Antibody replacements against Ribonuclease P protein component 1

Our target was Ribonuclease P protein component 1 from Methanococcus aeolicus: MITPYNILRHELIGLDVEITQSTNKSLVGLKGKIVYETRNTINIERFDNSKEVMIPKDIAVFKFKLNEEYIEVIGELLMGRPEDRLKRKIKNIYPY

We started from this Fv, its heavy chain (HC) and light chain (LC) each numbered sequentially: VH: QITLKESGPTLVKPTQTLTLTCTVSGFSVSDFSIHWIRQPPGKALEWLGVIFIFDVKLYNAAFMSRLTITKDNSKNQVVLTMNNMDPVDTATYYCARKGYGQLALPYWGQGTLVTVSS VL: DIQMTQSPSSLSASVGDRVTITCKASQDIFDELAWYQQKPGKAPKLLIYDATTRQTGVPDRFSGSGYGTDFTFTISSLQPEDIATYFCQQYDSYPRTFGQGTKLEIK

A model of the two together, with the target as the first chain:
Amino acid sequence: MITPYNILRHELIGLDVEITQSTNKSLVGLKGKIVYETRNTINIERFDNSKEVMIPKDIAVFKFKLNEEYIEVIGELLMGRPEDRLKRKIKNIYPY
Amino acid sequence: QITLKESGPTLVKPTQTLTLTCTVSGFSVSDFSIHWIRQPPGKALEWLGVIFIFDVKLYNAAFMSRLTITKDNSKNQVVLTMNNMDPVDTATYYCARKGYGQLALPYWGQGTLVTVSS
Amino acid sequence: DIQMTQSPSSLSASVGDRVTITCKASQDIFDELAWYQQKPGKAPKLLIYDATTRQTGVPDRFSGSGYGTDFTFTISSLQPEDIATYFCQQYDSYPRTFGQGTKLEIK
Repeated sequence: MITPYNILRHELIGLDVEITQSTNKSLVGLKGKIVYETRNTINIERFDNSKEVMIPKDIAVFKFKLNEEYIEVIGELLMGRPEDRLKRKIKNIYPY
Repeated sequence: QITLKESGPTLVKPTQTLTLTCTVSGFSVSDFSIHWIRQPPGKALEWLGVIFIFDVKLYNAAFMSRLTITKDNSKNQVVLTMNNMDPVDTATYYCARKGYGQLALPYWGQGTLVTVSS
Repeated sequence: DIQMTQSPSSLSASVGDRVTITCKASQDIFDELAWYQQKPGKAPKLLIYDATTRQTGVPDRFSGSGYGTDFTFTISSLQPEDIATYFCQQYDSYPRTFGQGTKLEIK
């Protein structure tokens, strides 16, 4: 089962995603599929035009579609090399 | 120029509530996470918590029962509230901001010493 | 919580000496470690982040290395203005945790 904290150590490539909030307002509402990830960015292939956009992780809130559920994650929590993030031990952290 | 400045009382009695304000300039608190960190005299720094963009918060479990971090985007301020102060809470309190594309803390306020004493 | 253990707790060296400080994490933190300088009465100053990357404006004599649990901070040629306490910080996990510091003095 994927949770907001399991997603922090889950493979992101191939997931459907929407940007629900961002410090760059032009990104809000962007929807697509994650095709690439770096330490500080994700690349989203947009559903509406098939163009790839590189998004800094730390400027946005990402909503992931996971089967029948949606999970919103503060992108700053996704920072880190993809290979390291997959190995990371995540304890239960309850944001207020 | 990016600046942060902590303000509030410098002397607090045991059991009282501490309220500190971090006022920032050169950026908006709506755009960056702000951390609170303290340093007891002669001791290591202790991370207290962070408020992320869009008001998401994480607290150090050691302080979670008595710690609240809030922000006011219109005043460009972040507020730390810590209940039930004790002499062991005597420390210099800092607010700090992360850099672009990193999680380290290049920007710190000057700090404010808070003494908890009868 | 991840404990950060620095060694040594203090040291004295001469101007021009190579200085080495180590930091050990209680679990794998990958490269998510920073080094700070703190002078008396002042806030910490970031020197190195992501274990090896120098922060903008930091002189070349400061460097960092390591991955996983064992990290090293080096001053290649000590200068008089480098008198300070140096400490590491991990940001792999919450809570963020700091080493206890190494007080550096000039002989």

Every structure and effect described here was computed by a predictive model, not measured.

In round one, when we introduced HC F52L and K98R, we saw looser predicted binding. HC Phe52 had rested against target Ile74, Glu76 and Leu77, whereas leucine only grazed the latter two. HC Arg98 kept lysine's salt bridge to target Asp58 and added one to Glu76, apparently too little compensation. The starting design remained the current lead.

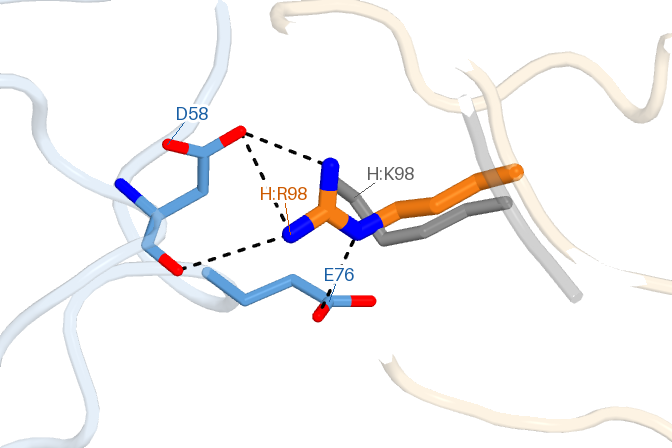
HC K98R beside target Asp58 and Glu76, with the old side chain gray, the new one orange and target residues blue. Only one of the repeated predictions is pictured each time, with dashes for its possible hydrogen bonds; the description keeps to bonds found in a majority of the models.

Round two set HC G101L and L103H against the current lead, and the predicted advantage went heavily to the lead. HC Leu101 kept glycine's backbone hydrogen bonds to target Asn40 and Asp58, and HC His103 still met target Glu76 and Met79. Those contacts don't explain the drop, though CDR-H2 lost some packing.

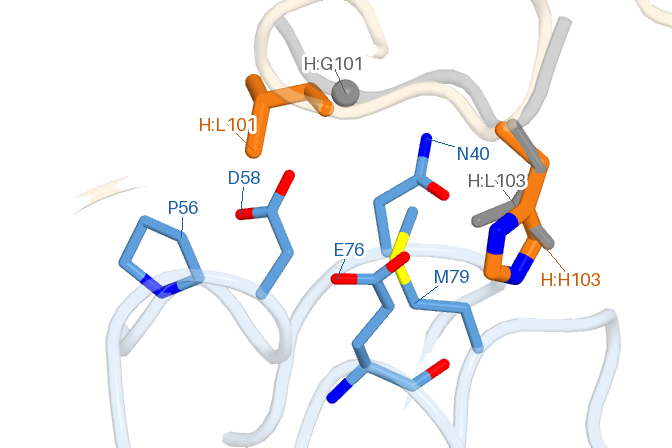
HC G101L and L103H with target Asn40, Pro56, Asp58, Glu76 and Met79.

When HC I53M and K98T were introduced in round three, modelled binding was greatly weakened. Methionine kept target Ile59 but lost Thr23, while the short, neutral threonine gave up the salt bridge to target Asp58. Either replacement could have been responsible.

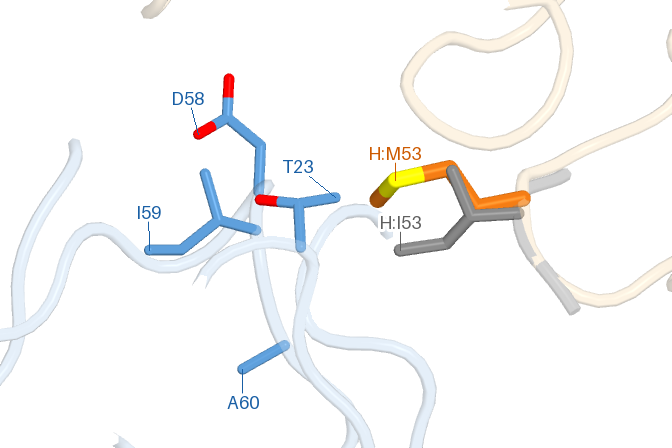
HC I53M with target Thr23, Asp58, Ile59 and Ala60.

In round four we tried LC E32Y and D92Q, and saw predicted binding hold steady. Both salt bridges to target Arg88 disappeared, but tyrosine settled against target Arg39 and Gly80, and both new residues hydrogen-bonded to target Asp84. It looked like an even trade, and neither was kept.

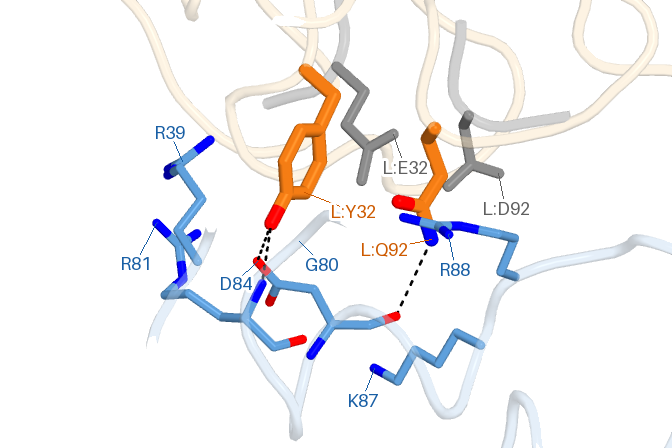
LC E32Y and D92Q with target Arg39, Gly80, Arg81, Asp84 and Arg88.

Round five compared HC Y100R plus LC S93D with the current lead, and the prediction favored the variant. HC position 100 only brushed target Asp58, before and after, while LC position 93 shifted its glancing contact from target Lys89 to Lys91 and Tyr94. Better charge matching may have helped, though no firm contact at either position showed it. Both replacements went forward.

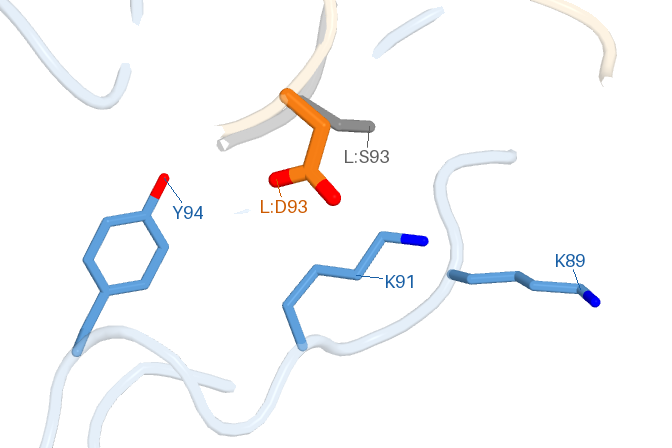
LC S93D with target Lys89, Lys91 and Tyr94.

With HC I53L and LC D92E in round six, computed binding was essentially unchanged. Leucine kept target Ile59 and added Thr23, and glutamate preserved aspartate's salt bridge to target Arg88. Both changes were conservative, and the lead stayed as it was.

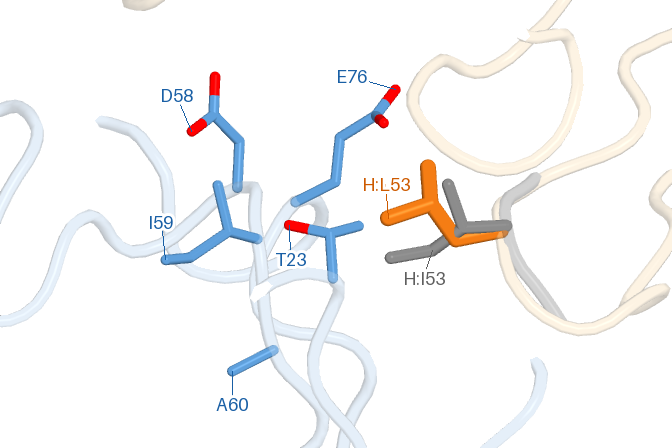
HC I53L with target Thr23, Asp58, Ile59 and Ala60.

When we introduced HC F52M and LC D92E in round seven, we saw tighter predicted binding. Methionine held target Ile74 and Glu76 but released Leu77, which LC Tyr94 picked up. LC Glu92 still paired with target Arg88 and added a backbone hydrogen bond to target Lys91. Since D92E had just been part of a tie, the flexible methionine seemed the likelier contributor, though it was not tested alone. This variant became the current lead.

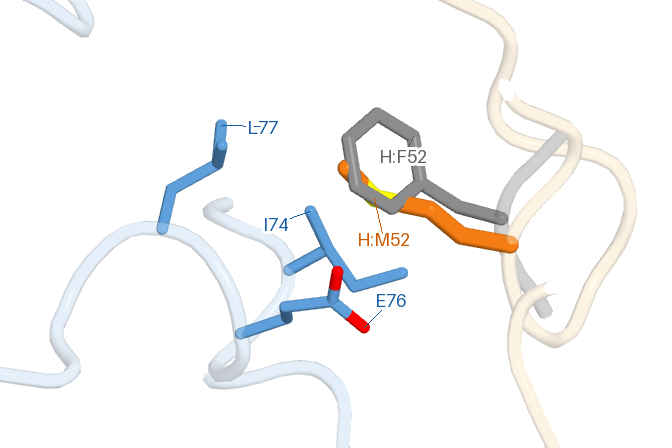
HC F52M with target Ile74, Glu76 and Leu77.

Round eight, HC D31Q and LC D93E against the current lead, was a predicted tie. Glutamine loosened the contact with target Thr23, and the longer glutamate moved from target Lys91 to a hydrogen bond with Asn92. Gains and losses perhaps cancelled, and neither replacement was retained.

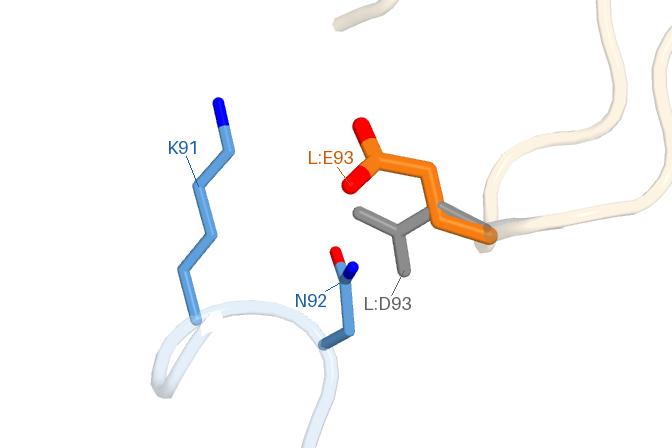
LC D93E with target Lys91 and Asn92.

Once HC D31N and V56D were introduced in round nine, predicted binding was weakened. Asparagine hardly reached target Thr23, where aspartate had packed. HC Asp56 still lay against target Ile74, but a charge probably suited that hydrophobic neighbor less well than valine had.

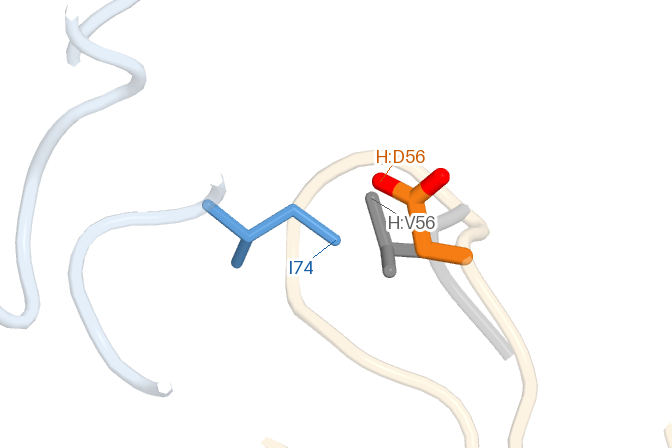
HC V56D with target Ile74.

In round ten we introduced HC S33I and I53F, and saw much looser modelled binding. Isoleucine touched target Glu76 but could not reproduce serine's hydrogen bond to it. The bulkier HC Phe53 exchanged target Thr23 for Asp58, and HC Met52 and Lys98 each lost some packing, which suggested crowding.

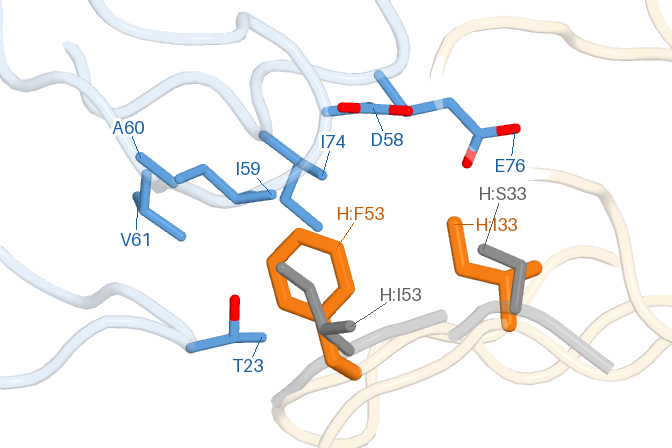
HC I53F and S33I with target Thr23, Asp58, Ile59, Ile74 and Glu76.

Round eleven matched HC R100H and LC Y94W against the current lead, and the prediction was a draw. Histidine, like arginine, merely skimmed target Asp58. Tryptophan kept tyrosine's contact with target Leu77 and extended to Ile93, while LC Asp93 slipped off target Lys91. The lead was unchanged.

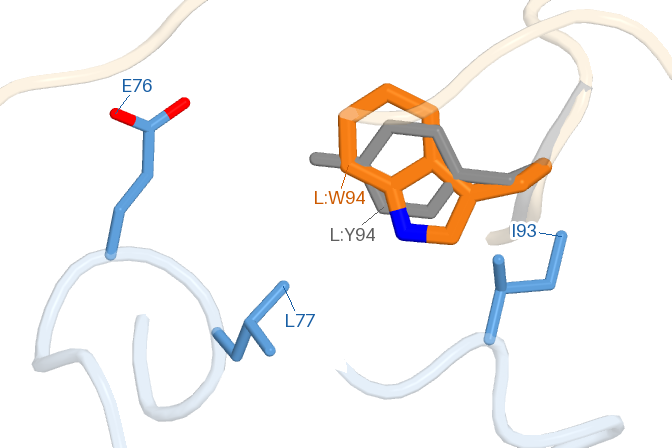
LC Y94W with target Glu76, Leu77 and Ile93.

Introducing HC I53L and K98S in round twelve left predicted binding about where it was. Leucine kept target Thr23 and Ile59 but not Ile74, and serine lost lysine's contacts altogether. HC Arg100, however, now engaged target Asp58, possibly standing in for the lysine. So that salt bridge was not indispensable here, although the lead kept it.

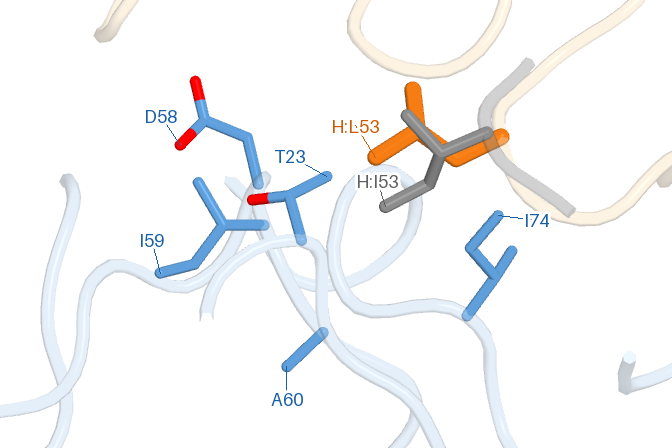
HC I53L with target Thr23, Asp58, Ile59 and Ile74.

When we made HC M52F and LC I29V in round thirteen, we saw looser computed binding. Phenylalanine regained target Leu77, but neighboring HC Ile53 lost target Ile74. LC position 29 had no lasting target contact either way, so this again pointed toward methionine, though an indirect effect of the valine remained possible.

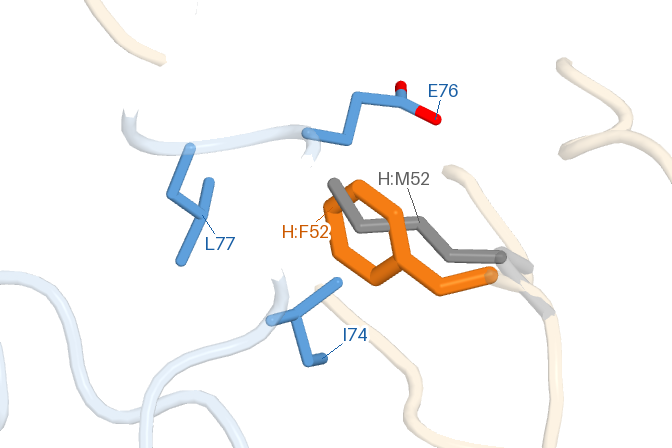
HC M52F with target Ile74, Glu76 and Leu77.

Round fourteen put HC M52Y and LC D93S against the current lead, with a large predicted advantage to the lead. Tyrosine added target Leu77, but HC Ile53 came away from target Thr23, Ile59 and Ile74, as though the ring had displaced it. Meanwhile LC Ser93, lacking aspartate's charge, left target Lys91 for Asn92.

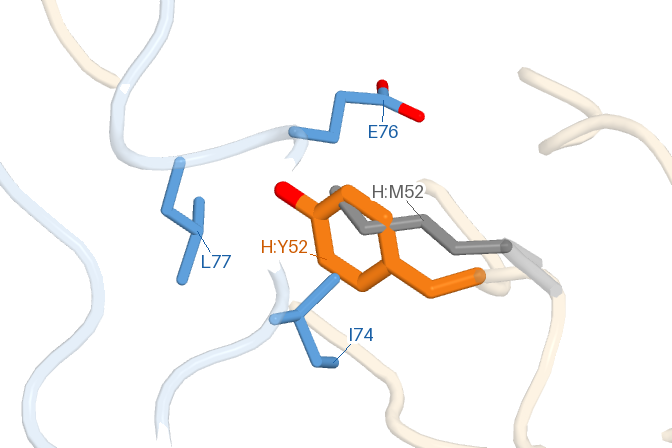
HC M52Y with target Ile74, Glu76 and Leu77.

When HC I53L and LC Q55D were introduced in round fifteen, predicted binding was slightly improved. Leucine held target Thr23 and Ile59 and released Ile74, while HC Phe54 gained target Ala60 and LC Tyr94 gained target Ile93. LC position 55 made no stable target contact before or after. The small gain could not be assigned to either replacement, and both were carried forward.

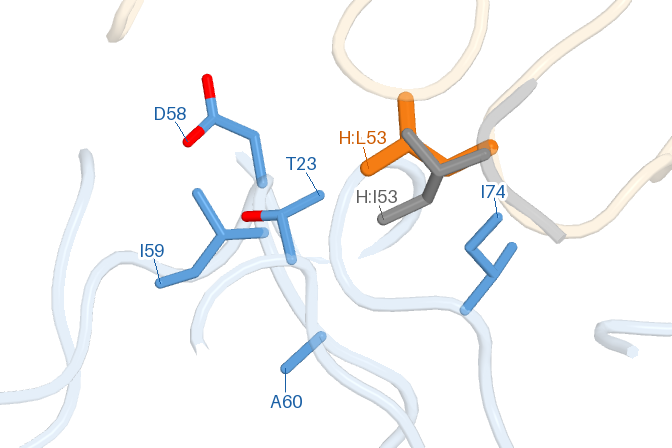
HC I53L with target Thr23, Ile59, Ala60 and Ile74.

In round sixteen we introduced HC S30L and LC D93E, and saw looser predicted binding. Leucine, like serine, scarcely met target Thr23. Glutamate lost aspartate's packing against target Lys91, and LC Glu92 lost its salt bridge and backbone hydrogen bond to the same lysine. That bridge was absent from the lead in round eight, which may be why D93E was tolerated then.

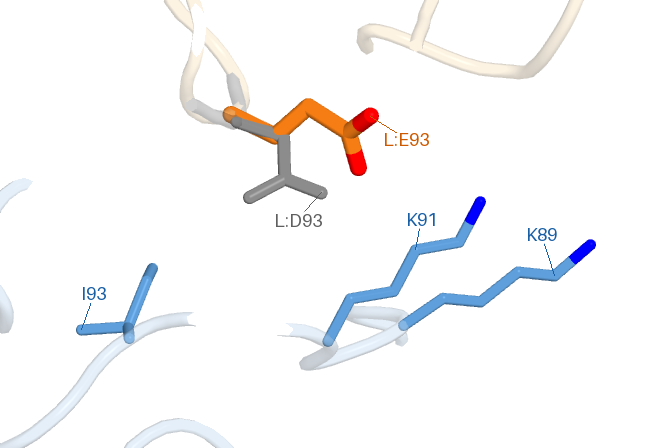
LC D93E with target Lys89, Lys91 and Ile93.

The best design came from round fifteen and was predicted to bind far better than the start. It carried HC F52M, I53L and Y100R with LC Q55D, D92E and S93D: VH: QITLKESGPTLVKPTQTLTLTCTVSGFSVSDFSIHWIRQPPGKALEWLGVIMLFDVKLYNAAFMSRLTITKDNSKNQVVLTMNNMDPVDTATYYCARKGRGQLALPYWGQGTLVTVSS VL: DIQMTQSPSSLSASVGDRVTITCKASQDIFDELAWYQQKPGKAPKLLIYDATTRDTGVPDRFSGSGYGTDFTFTISSLQPEDIATYFCQQYEDYPRTFGQGTKLEIK

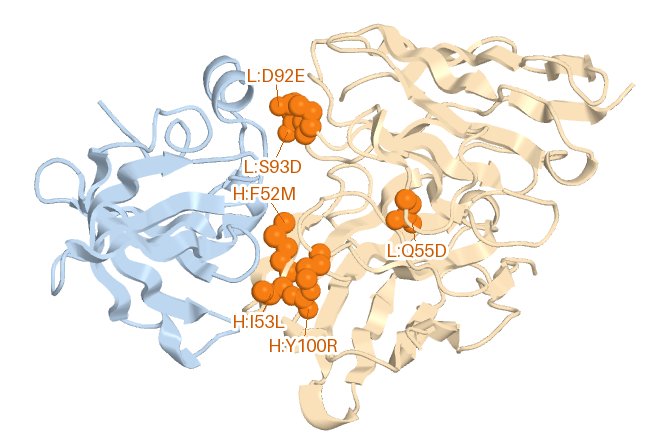
The final complex, with the target pale blue, the binder pale orange and side chains that differ from the start as orange spheres.

So what did this target want? The predictions favored a hydrophobic CDR-H2, with flexible methionine at HC 52 against target Ile74 and Glu76, and leucine or isoleucine at HC 53 against target Thr23 and Ile59. HC Phe54, never varied, covered target Val61, and HC Val56 met target Ile74. Around target Asp58 and Glu76, the favored designs kept a small hydrogen bond donor at HC 33, HC Gly101 and Leu103, and a positive charge at HC 98 or 100. On the light chain, they presented acids to target Arg39, Arg88 and Lys91, with glutamate at LC 92 and the shorter aspartate at LC 93.

Because replacements came in pairs, the cautions are tentative. The predictions argued against aromatic rings at HC 52 or 53, a charge at HC 56, hydrophobic bulk at HC 33, and changing HC Gly101 and Leu103 together.